Reshaping an antibody interface against ThiS

The target is ThiS, a small sulfur carrier in thiamine biosynthesis, here from a Rhodospirillaceae bacterium. The binder is an antibody Fv.

Target sequence: MSSEKTILLRINGKAGEYVACDLLALVAEYGLDPTRRGLACALNDEVVPHEAWRQTPVKHGDKVEIVRPLAGG

Starting design: VH: QVQLVQSGAEVKKPGSSVKVSCKASGGTLSISTIIWVRQAPGQGLEWMGRINVLIGITNYAQKFQGRVTITADKSTTTAYMELSSLRSEDTAVYYCARRRYIGGDRPIDDWGQGTLVTVSS VL: DIQMTQSPSTLSASVGDRVTITCRASQSIYDNLAWYQQKPGKAPKLLIYKADTLQSGVPSRFSGSGSGTEFTLTISSLQPDDFATYYCQQYALVSLTFGQGTKLEIK

Folding the sequences together gives this model.
């Protein structure tokens, strides 16, 4: 994975620049452990099951929602 | 809270390399991005690059591309920055720092004590 | 890269003064701006992130404002401990950049 590819996208409503080629890498770049049970992701309003994260590309302009298993925790 | 403890000061000759270590204690380095910043005497702060310790993704400032290598060892909770082809203008204090997740904001809020690297002939 | 320009470069002030330091980004960074304080021989210390959010343990006389390209750091009543160099820093892009610094000196 090249260290110089960046994309601009939104996570939980906030725009930012990230280095990631797939949802699994994006979760890790966001600062969460992508192996943790109970994390859920939606890409462009469609839920992506955890087992598909590594195979799900992300691109410029994507909208991602990441929900953690416990709010505030 | 995490403490970042860096290796000691070094004196290097031009053309050589330096490898500075940054050991984390009391925290979880494996879910952190470790950032390297340097400061030449009397000068401002200059970002060199970073590593996501969990997945190994790195990025380098264009100025240092090709001369800097940032690595991490999760088992020892230690990050490393190696700068090659040293010149006198690389004389600086080198800091490691941590970016932690804060609701989607990723500011730098834990800094190592700094490592003085002096490059002289 | 996003260039960060601070103003002024040096600021002389007295204890009790209200001081303001400005920071301009070469393109919009939204609210992805942090302020740091640095004293000689020490690592920088985070004061403010998200343009206006005070880091835990930082005195309430420090405040930040702005969004987009223009930002300010304000110290409402300068204390002796506040004489230091201040840096703004954008974290909107992966390639982080700092302002050149503002040295706040005792008058």
């Amino acid at each position: 994975m090249s260290s110089e590819k960046t994309i601009l996208l939104r996570i939980n409503g906030k725009a930012g620049e990230y280095v990631a080629c797939d949802l699994l890498a994006l979760v890790a770049e966001y600062g969460l452990d992508p192996t943790r049970r109970g994390l859920a992701c939606a890409l462009n309003d469609e839920v992506v099951p955890h087992e598909a994260w590594r195979q799900t590309p992300v691109k410029h302009g994507d909208k991602v929602e990441i929900v953690r298993p416990l709010a505030g925790g | 809270q995490v403490q970042l403890v860096q290796s000691g000061a070094e004196v290097k000759k031009p053309g050589s390399s330096v490898k500075v270590s940054c050991k984390a204690s009391g925290g979880t380095l494996s879910i952190s991005t470790i950032i390297w910043v340097r400061q030449a005497p009397g000068q401002g702060l200059e970002w060199m690059g970073r590593i996501n310790v969990l997945i190994g993704i790195t990025n380098y400032a264009q100025k240092f591309q090709g001369r800097v290598t940032i690595t991490a060892d999760k088992s020892t909770t230690t990050a490393y920055m190696e700068l090659s082809s040293l010149r006198s203008e690389d004389t600086a204090v080198y800091y490691c720092a941590r970016r932690r997740y804060i609701g989607g904001d990723r500011p730098i809020d834990d800094w190592g004590q700094g490592t003085l690297v002096t490059v002289s002939s | 890269d996003i260039q960060m320009t601070q103003s002024p470069s040096t600021l002389s002030a007295s204890v009790g003064d209200r001081v303001t330091i400005t920071c301009r980004a070469s393109q919009s960074i939204y609210d992805n701006l942090a302020w740091y304080q640095q004293k000689p021989g020490k690592a920088p210390k985070l004061l403010i992130y998200k343009a206006d959010t005070l880091q835990s343990g930082v005195p309430s006389r420090f405040s930040g404002s702005g969004s987009g390209t223009e930002f300010t750091l304000t110290i409402s009543s300068l204390q002796p401990d506040d004489f230091a160099t201040y840096y703004c820093q954008q974290y909107a892009l992966v390639s982080l950049t700092f302002g050149q610094g503002t040295k706040l000196e005792i008058k």

The site spans strand residues Lys14 to Tyr18, a helical patch of Ala25, Ala28, Glu29 and Tyr30, and loop residues including Thr6, Val19 and Gly31 to Pro34. H: and L: mark the antibody's heavy and light chains, each numbered sequentially; unprefixed residues belong to the target. Every structure and binding outcome here is a prediction, with no experiment behind it. Each step modifies the parent sequence, meaning the best design so far.

1. Do H:N52F and H:L54M weaken or strengthen binding? Result: they greatly weaken predicted binding. In the parent's CDR-H2, H:Asn52 hydrogen-bonds to Glu29 and the Ala28 backbone, while H:Leu54 rests against Pro34. The variant has no reliable placement on the target. Phenylalanine cannot make those bonds, a plausible cause, though methionine may contribute.

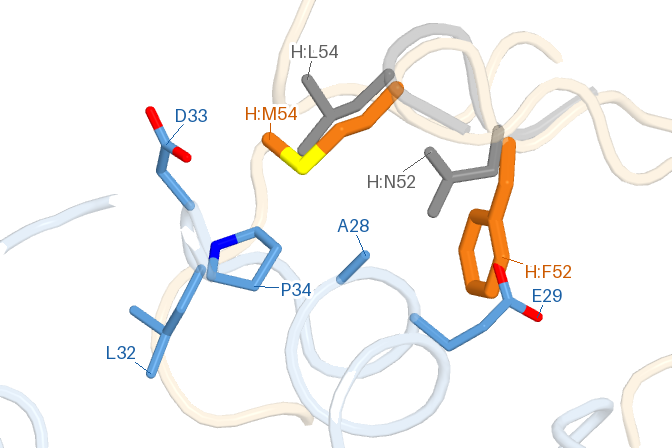
H:N52F and H:L54M overlaid on the parent's pose near Ala28, Glu29 and Pro34, with old side chains gray, new ones orange and target residues blue. Here and below, any dashes link polar atoms that lie close in one sampled model; some don't hold up in repeat predictions, and the text doesn't count them.

2. Verdict on H:D105I with L:V94H? Result: strongly detrimental in the prediction. H:Asp105 in CDR-H3 forms a salt bridge with Lys14. L:Val94 in CDR-L3 nestles among Thr6, Glu17, Tyr18 and Val19, its backbone bonded to Glu17. Removing the charge and crowding that niche could each explain why no convincing complex emerges.

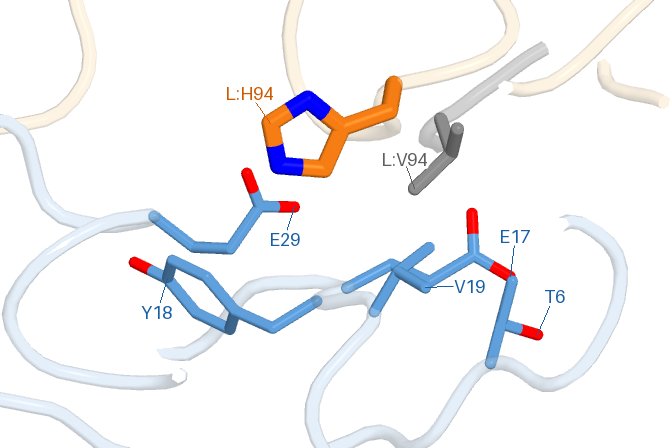
L:V94H overlaid on the parent's pose beside Thr6, Glu17, Tyr18 and Val19.

3. Would L:D31T and L:S95P be a step backward? Result: yes, predicted binding worsens sharply. L:Asp31 in CDR-L1 supplies another salt bridge to Lys14, which neutral threonine cannot match. L:Ser95 only grazes Glu17, but proline might distort CDR-L3. The variant's binding mode is uncertain.

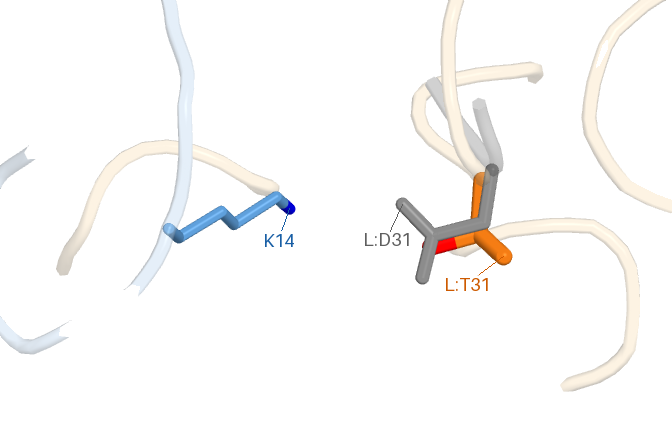
L:D31T overlaid on the parent's pose beside Lys14.

4. Do H:I57V and H:D105S weaken or strengthen binding? Result: they weaken it substantially, as modelled, leaving no trustworthy pose. Valine shortens the CDR-H2 side chain lying against Val19 and Glu29, and serine removes a charged partner for Lys14. Either loss could matter.

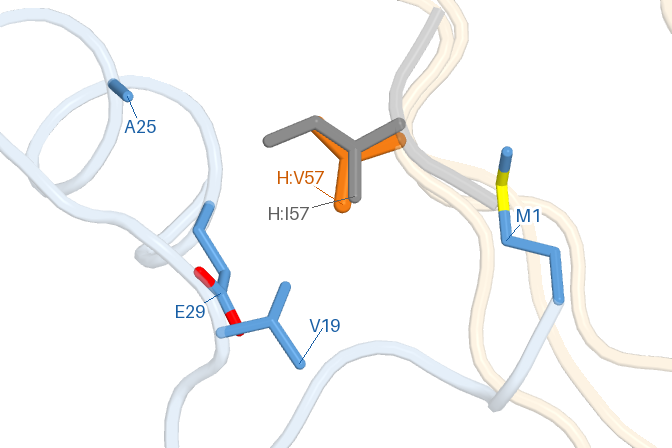
H:I57V with Val19, Ala25 and Glu29.

5. Verdict on H:D105R with L:V94K? Result: predicted to be highly detrimental, with the docking unresolved. Arginine puts a positive charge where aspartate paired with Lys14, inviting repulsion. Lysine brings a long, charged chain to the niche beside Tyr18 and Val19 that compact valine filled.

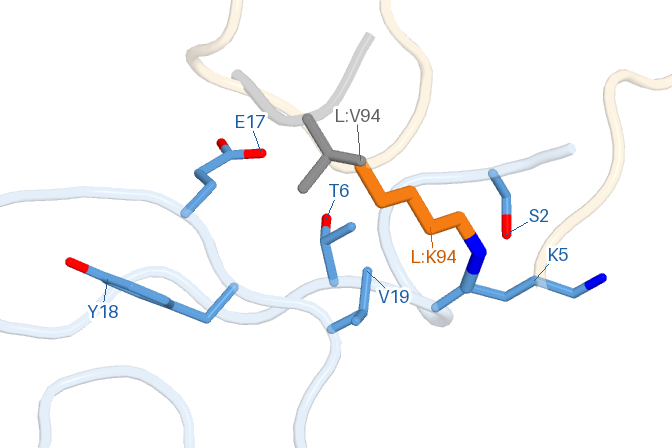
L:V94K with Thr6, Glu17, Tyr18 and Val19.

6. Would H:I55P and H:D105Y be a step backward? Result: yes, a large one in the prediction. H:Ile55 covers Ala25 and Ala28, and proline may both shrink that cover and bend CDR-H2. Tyrosine gives up the Lys14 salt bridge. No dependable complex is available to separate these effects.

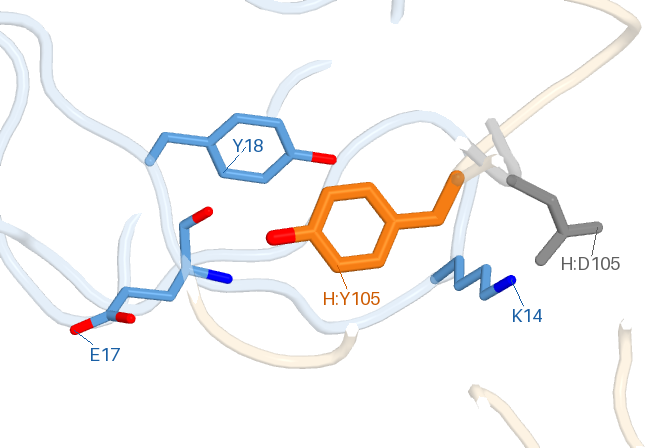
H:D105Y overlaid on the parent's pose near Lys14, Glu17 and Tyr18.

7. Do H:R50L and H:G104I weaken or strengthen binding? Result: computed binding weakens greatly. Leucine cannot replace the salt bridge from H:Arg50 to Glu29. H:Gly104 just brushes Lys14 and Tyr30, but a branched side chain may restrict CDR-H3. Where this variant sits is unclear.

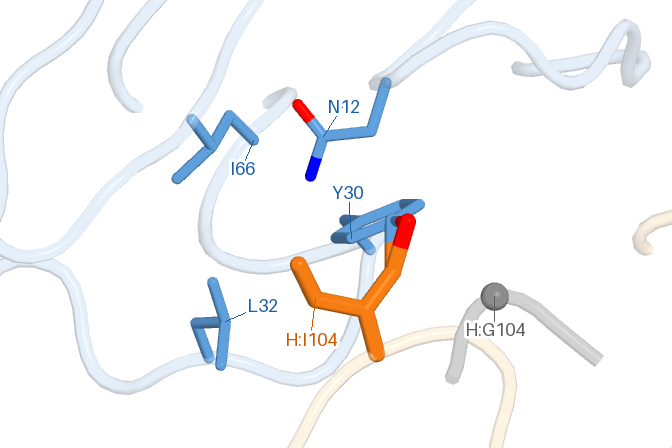
H:G104I with Tyr30, Leu32 and Ile66.

8. Verdict on H:N52D with L:S95G? Result: severely detrimental, by prediction, and without a credible pose. Aspartate resembles asparagine in shape, but lacks the amide donor for the Ala28 backbone and brings negative charge toward Glu29. Glycine removes little contact, though it could loosen CDR-L3.

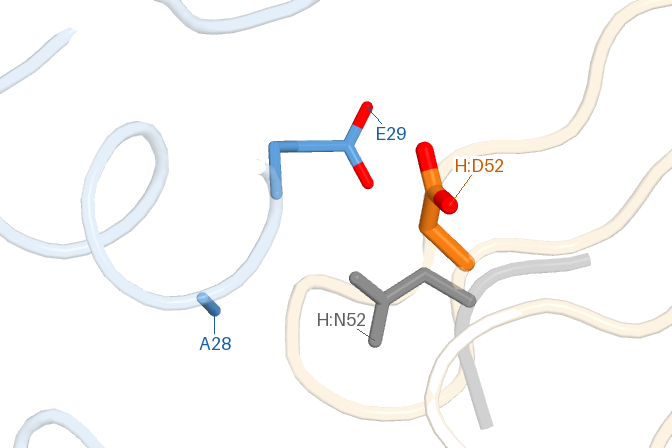
H:N52D overlaid on the parent's pose beside Ala28 and Glu29.

9. Would H:N52S and H:G104L be a step backward? Result: yes, modelled binding falls steeply, and no orientation is convincing. Serine may be too short to reach both Ala28 and Glu29, while leucine adds bulk where glycine had none. The original design remains the parent sequence.

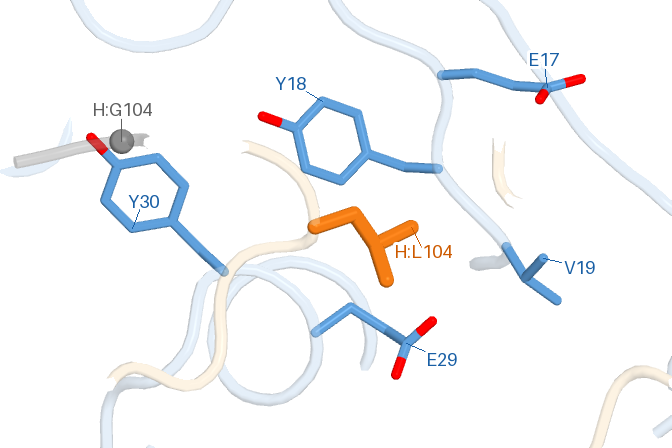
H:G104L overlaid on the parent's pose near Tyr18, Glu29 and Tyr30.

10. Do H:Y101G and L:A92L weaken or strengthen binding? Result: they strengthen predicted binding. L:Ala92 hardly reached Glu17, whereas leucine packs against Leu8 and Ala15 and forms a backbone-to-backbone hydrogen bond with Glu17. Glycine surrenders H:Tyr101's hydrogen bond to Tyr30 and its packing on Tyr30, Gly31 and Arg68. Elsewhere, the H:Gly104 backbone bonds to Tyr30, L:Tyr30 meets Ala15, and H:Ile57 leaves Glu29. The gains apparently outweigh the losses, and both replacements carry forward.

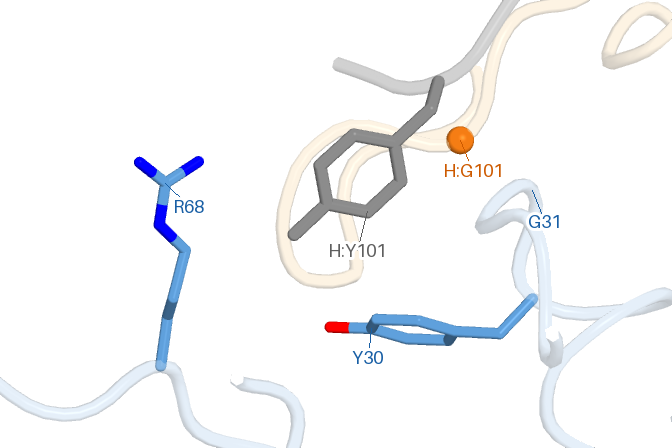
H:Y101G with Tyr30, Gly31 and Arg68.

11. Verdict on H:G101Y with H:G103E? Result: predicted to be beneficial. The restored tyrosine again covers Tyr30 and Gly31, suggesting that its removal was not what helped before. Glutamate loses H:Gly103's backbone bond to Tyr30 and only skims Lys14 and Tyr30, so contacts do not establish its role. H:Arg106 shifts its hydrogen bond from the backbone of Glu29 to that of Glu17. Both replacements join the parent sequence.

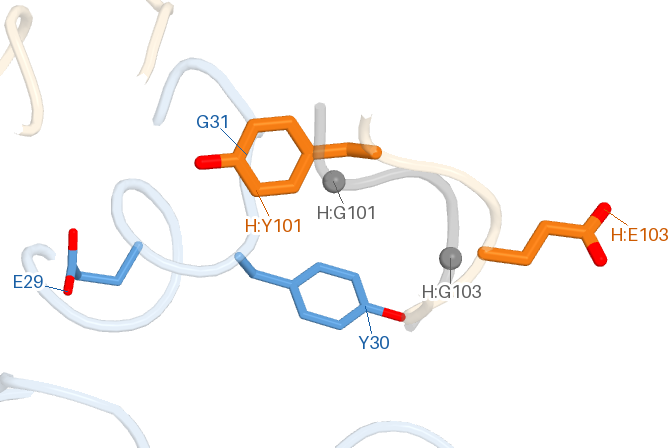
H:G101Y and H:G103E with Glu29, Tyr30 and Gly31.

12. Would H:T58Q and L:L92H be a step backward? Result: yes, expected binding worsens considerably. Histidine keeps the Glu17 backbone bond but loses leucine's packing on Ala15, perhaps because a polar ring suits that methyl group poorly. H:Thr58 and its replacement merely graze the target's N-terminal end.

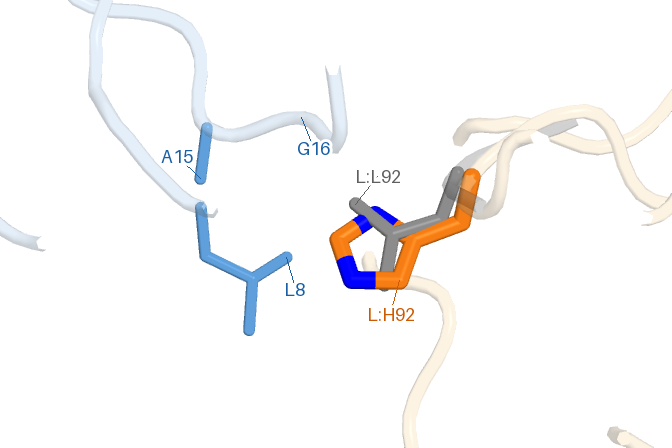
L:L92H with Leu8, Ala15 and Gly16.

13. Do H:N59S and H:D105E weaken or strengthen binding? Result: they strengthen it, as modelled. Glutamate preserves both the packing and the salt bridge with Lys14, while serine, like asparagine, scarcely contacts Val19. Nearby, H:Tyr101 gains Leu32, and H:Arg106 packs against Tyr30 and switches its bond back to the Glu29 backbone. The longer acid may let CDR-H3 settle better, though neither replacement is tested alone. Both are kept.

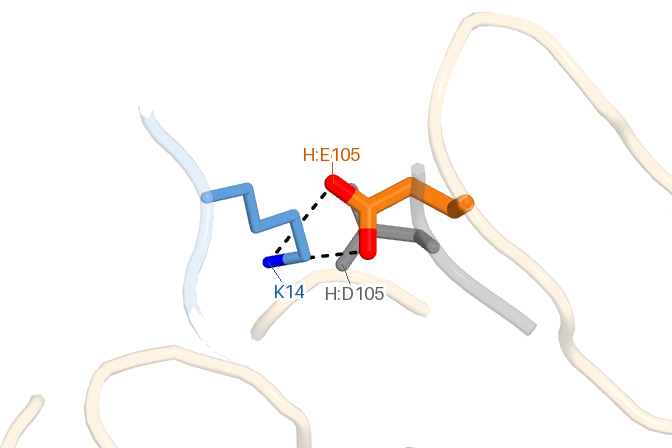
H:D105E with Lys14.

14. Verdict on H:L54I with H:R106H? Result: detrimental in the prediction. Isoleucine keeps Pro34 and adds Ala28, and H:Ile55 gains Glu29. Histidine still packs on Tyr30 and bonds to its backbone, but loses arginine's contact with Tyr18 and bond to Glu29. Its shorter reach may be the cost, since arginine spans strand and helix.

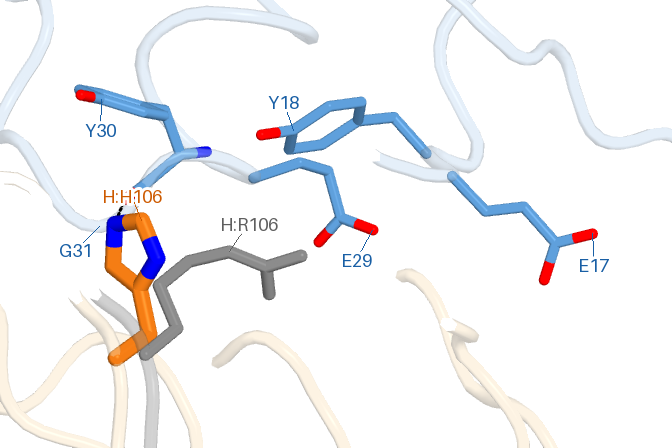
H:R106H with Tyr18, Glu29 and Tyr30.

15. Would L:N32S and L:S95Y be a step backward? Result: no, predicted binding roughly stands still. Serine loses L:Asn32's hydrogen bond to Lys14, and tyrosine makes as little contact with Glu17 as L:Ser95 did. The bond may be dispensable while two salt bridges hold Lys14. The parent sequence stays.

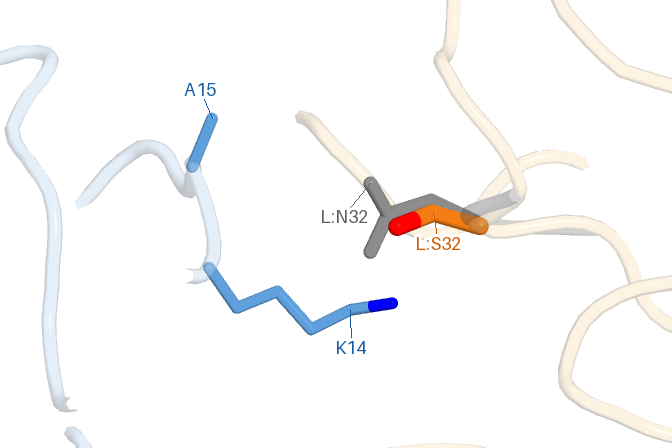
L:N32S with Lys14 and Ala15.

16. Do L:D31Y and L:L92P weaken or strengthen binding? Result: they weaken computed binding dramatically. Tyrosine forfeits a salt bridge to Lys14, and H:Glu105 stops packing against that lysine. Proline, which lacks a backbone NH, loses both the Glu17 bond and the Ala15 contact. Two neighboring anchors disappear together.

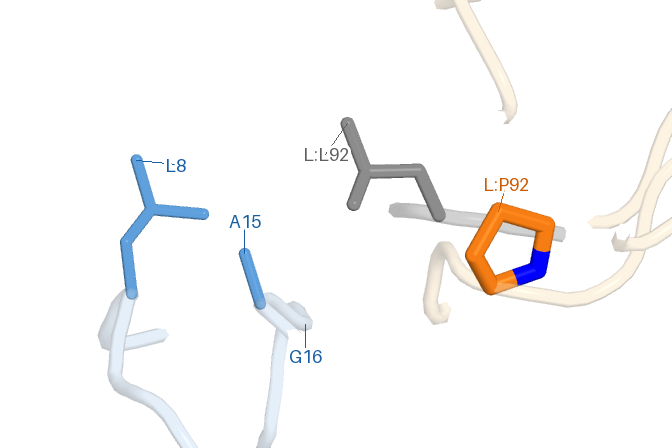
L:L92P with Leu8, Ala15 and Gly16.

17. Verdict on H:E105D with L:L92A? Result: predicted to be detrimental. These reversions retain the Lys14 salt bridge and the Glu17 backbone bond, but lose packing on Lys14 and Ala15. The extra carbon atoms of glutamate, leucine or both seem to add something beyond the polar bonds.

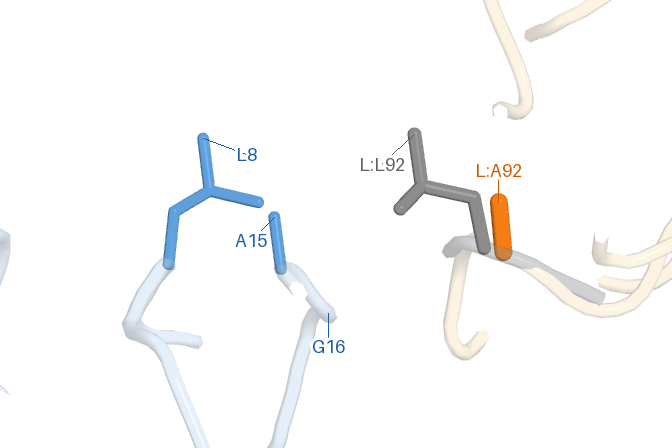
L:L92A with Leu8, Ala15 and Gly16.

18. Would H:N52Q and H:I55V be a step backward? Result: yes, modelled binding worsens. Glutamine keeps the Ala28 backbone bond and packs against Ala28 and Glu29, but no longer hydrogen-bonds to Glu29. Valine retains Ala28 and loses Ala25. Both chemistries are preserved, so side-chain length probably matters along this helix.

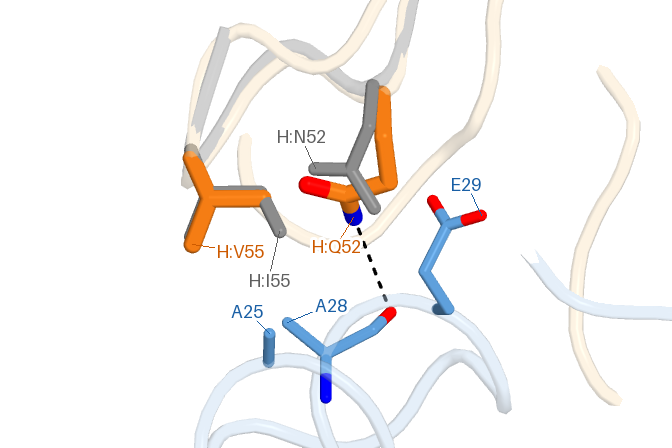
H:N52Q and H:I55V with Ala25, Ala28 and Glu29.

The best design comes from step 13, carrying H:N59S, H:G103E, H:D105E and L:A92L. It is predicted to bind far better than the starting design, with a confidently modelled interface.

Final design: VH: QVQLVQSGAEVKKPGSSVKVSCKASGGTLSISTIIWVRQAPGQGLEWMGRINVLIGITSYAQKFQGRVTITADKSTTTAYMELSSLRSEDTAVYYCARRRYIEGERPIDDWGQGTLVTVSS VL: DIQMTQSPSTLSASVGDRVTITCRASQSIYDNLAWYQQKPGKAPKLLIYKADTLQSGVPSRFSGSGSGTEFTLTISSLQPDDFATYYCQQYLLVSLTFGQGTKLEIK

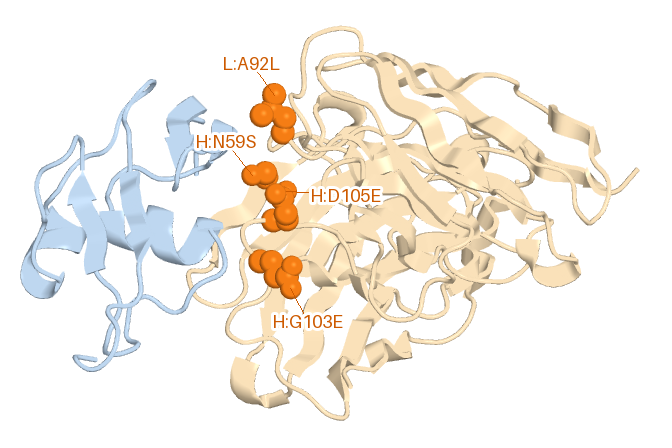
The final complex, with the target pale blue, the binder pale orange and side chains that differ from the start as orange spheres.

So what does ThiS want? Because the replacements come in pairs, individual preferences are inferences. Along the strand, the predictions favor acids facing Lys14, namely L:Asp31 and H:Glu105, a hydrophobic L:Leu92 over Ala15 with its backbone bonded to Glu17, and compact L:Val94 beside Tyr18 and Val19.

Along the helix, they favor positive H:Arg50 and the short amide of H:Asn52 at Glu29, with aliphatic H:Leu54, H:Ile55 and H:Ile57 covering Pro34, Ala25, Ala28 and Val19. Aromatic H:Tyr101 lies over Tyr30 to Leu32, and long H:Arg106 links Tyr18 to the helix.

The predictions argue against removing or reversing the charges around Lys14 and Glu29, replacing H:Asn52, adding bulk at H:Gly104 or L:Val94, shortening hydrophobic contacts, and putting proline in the contacting loops.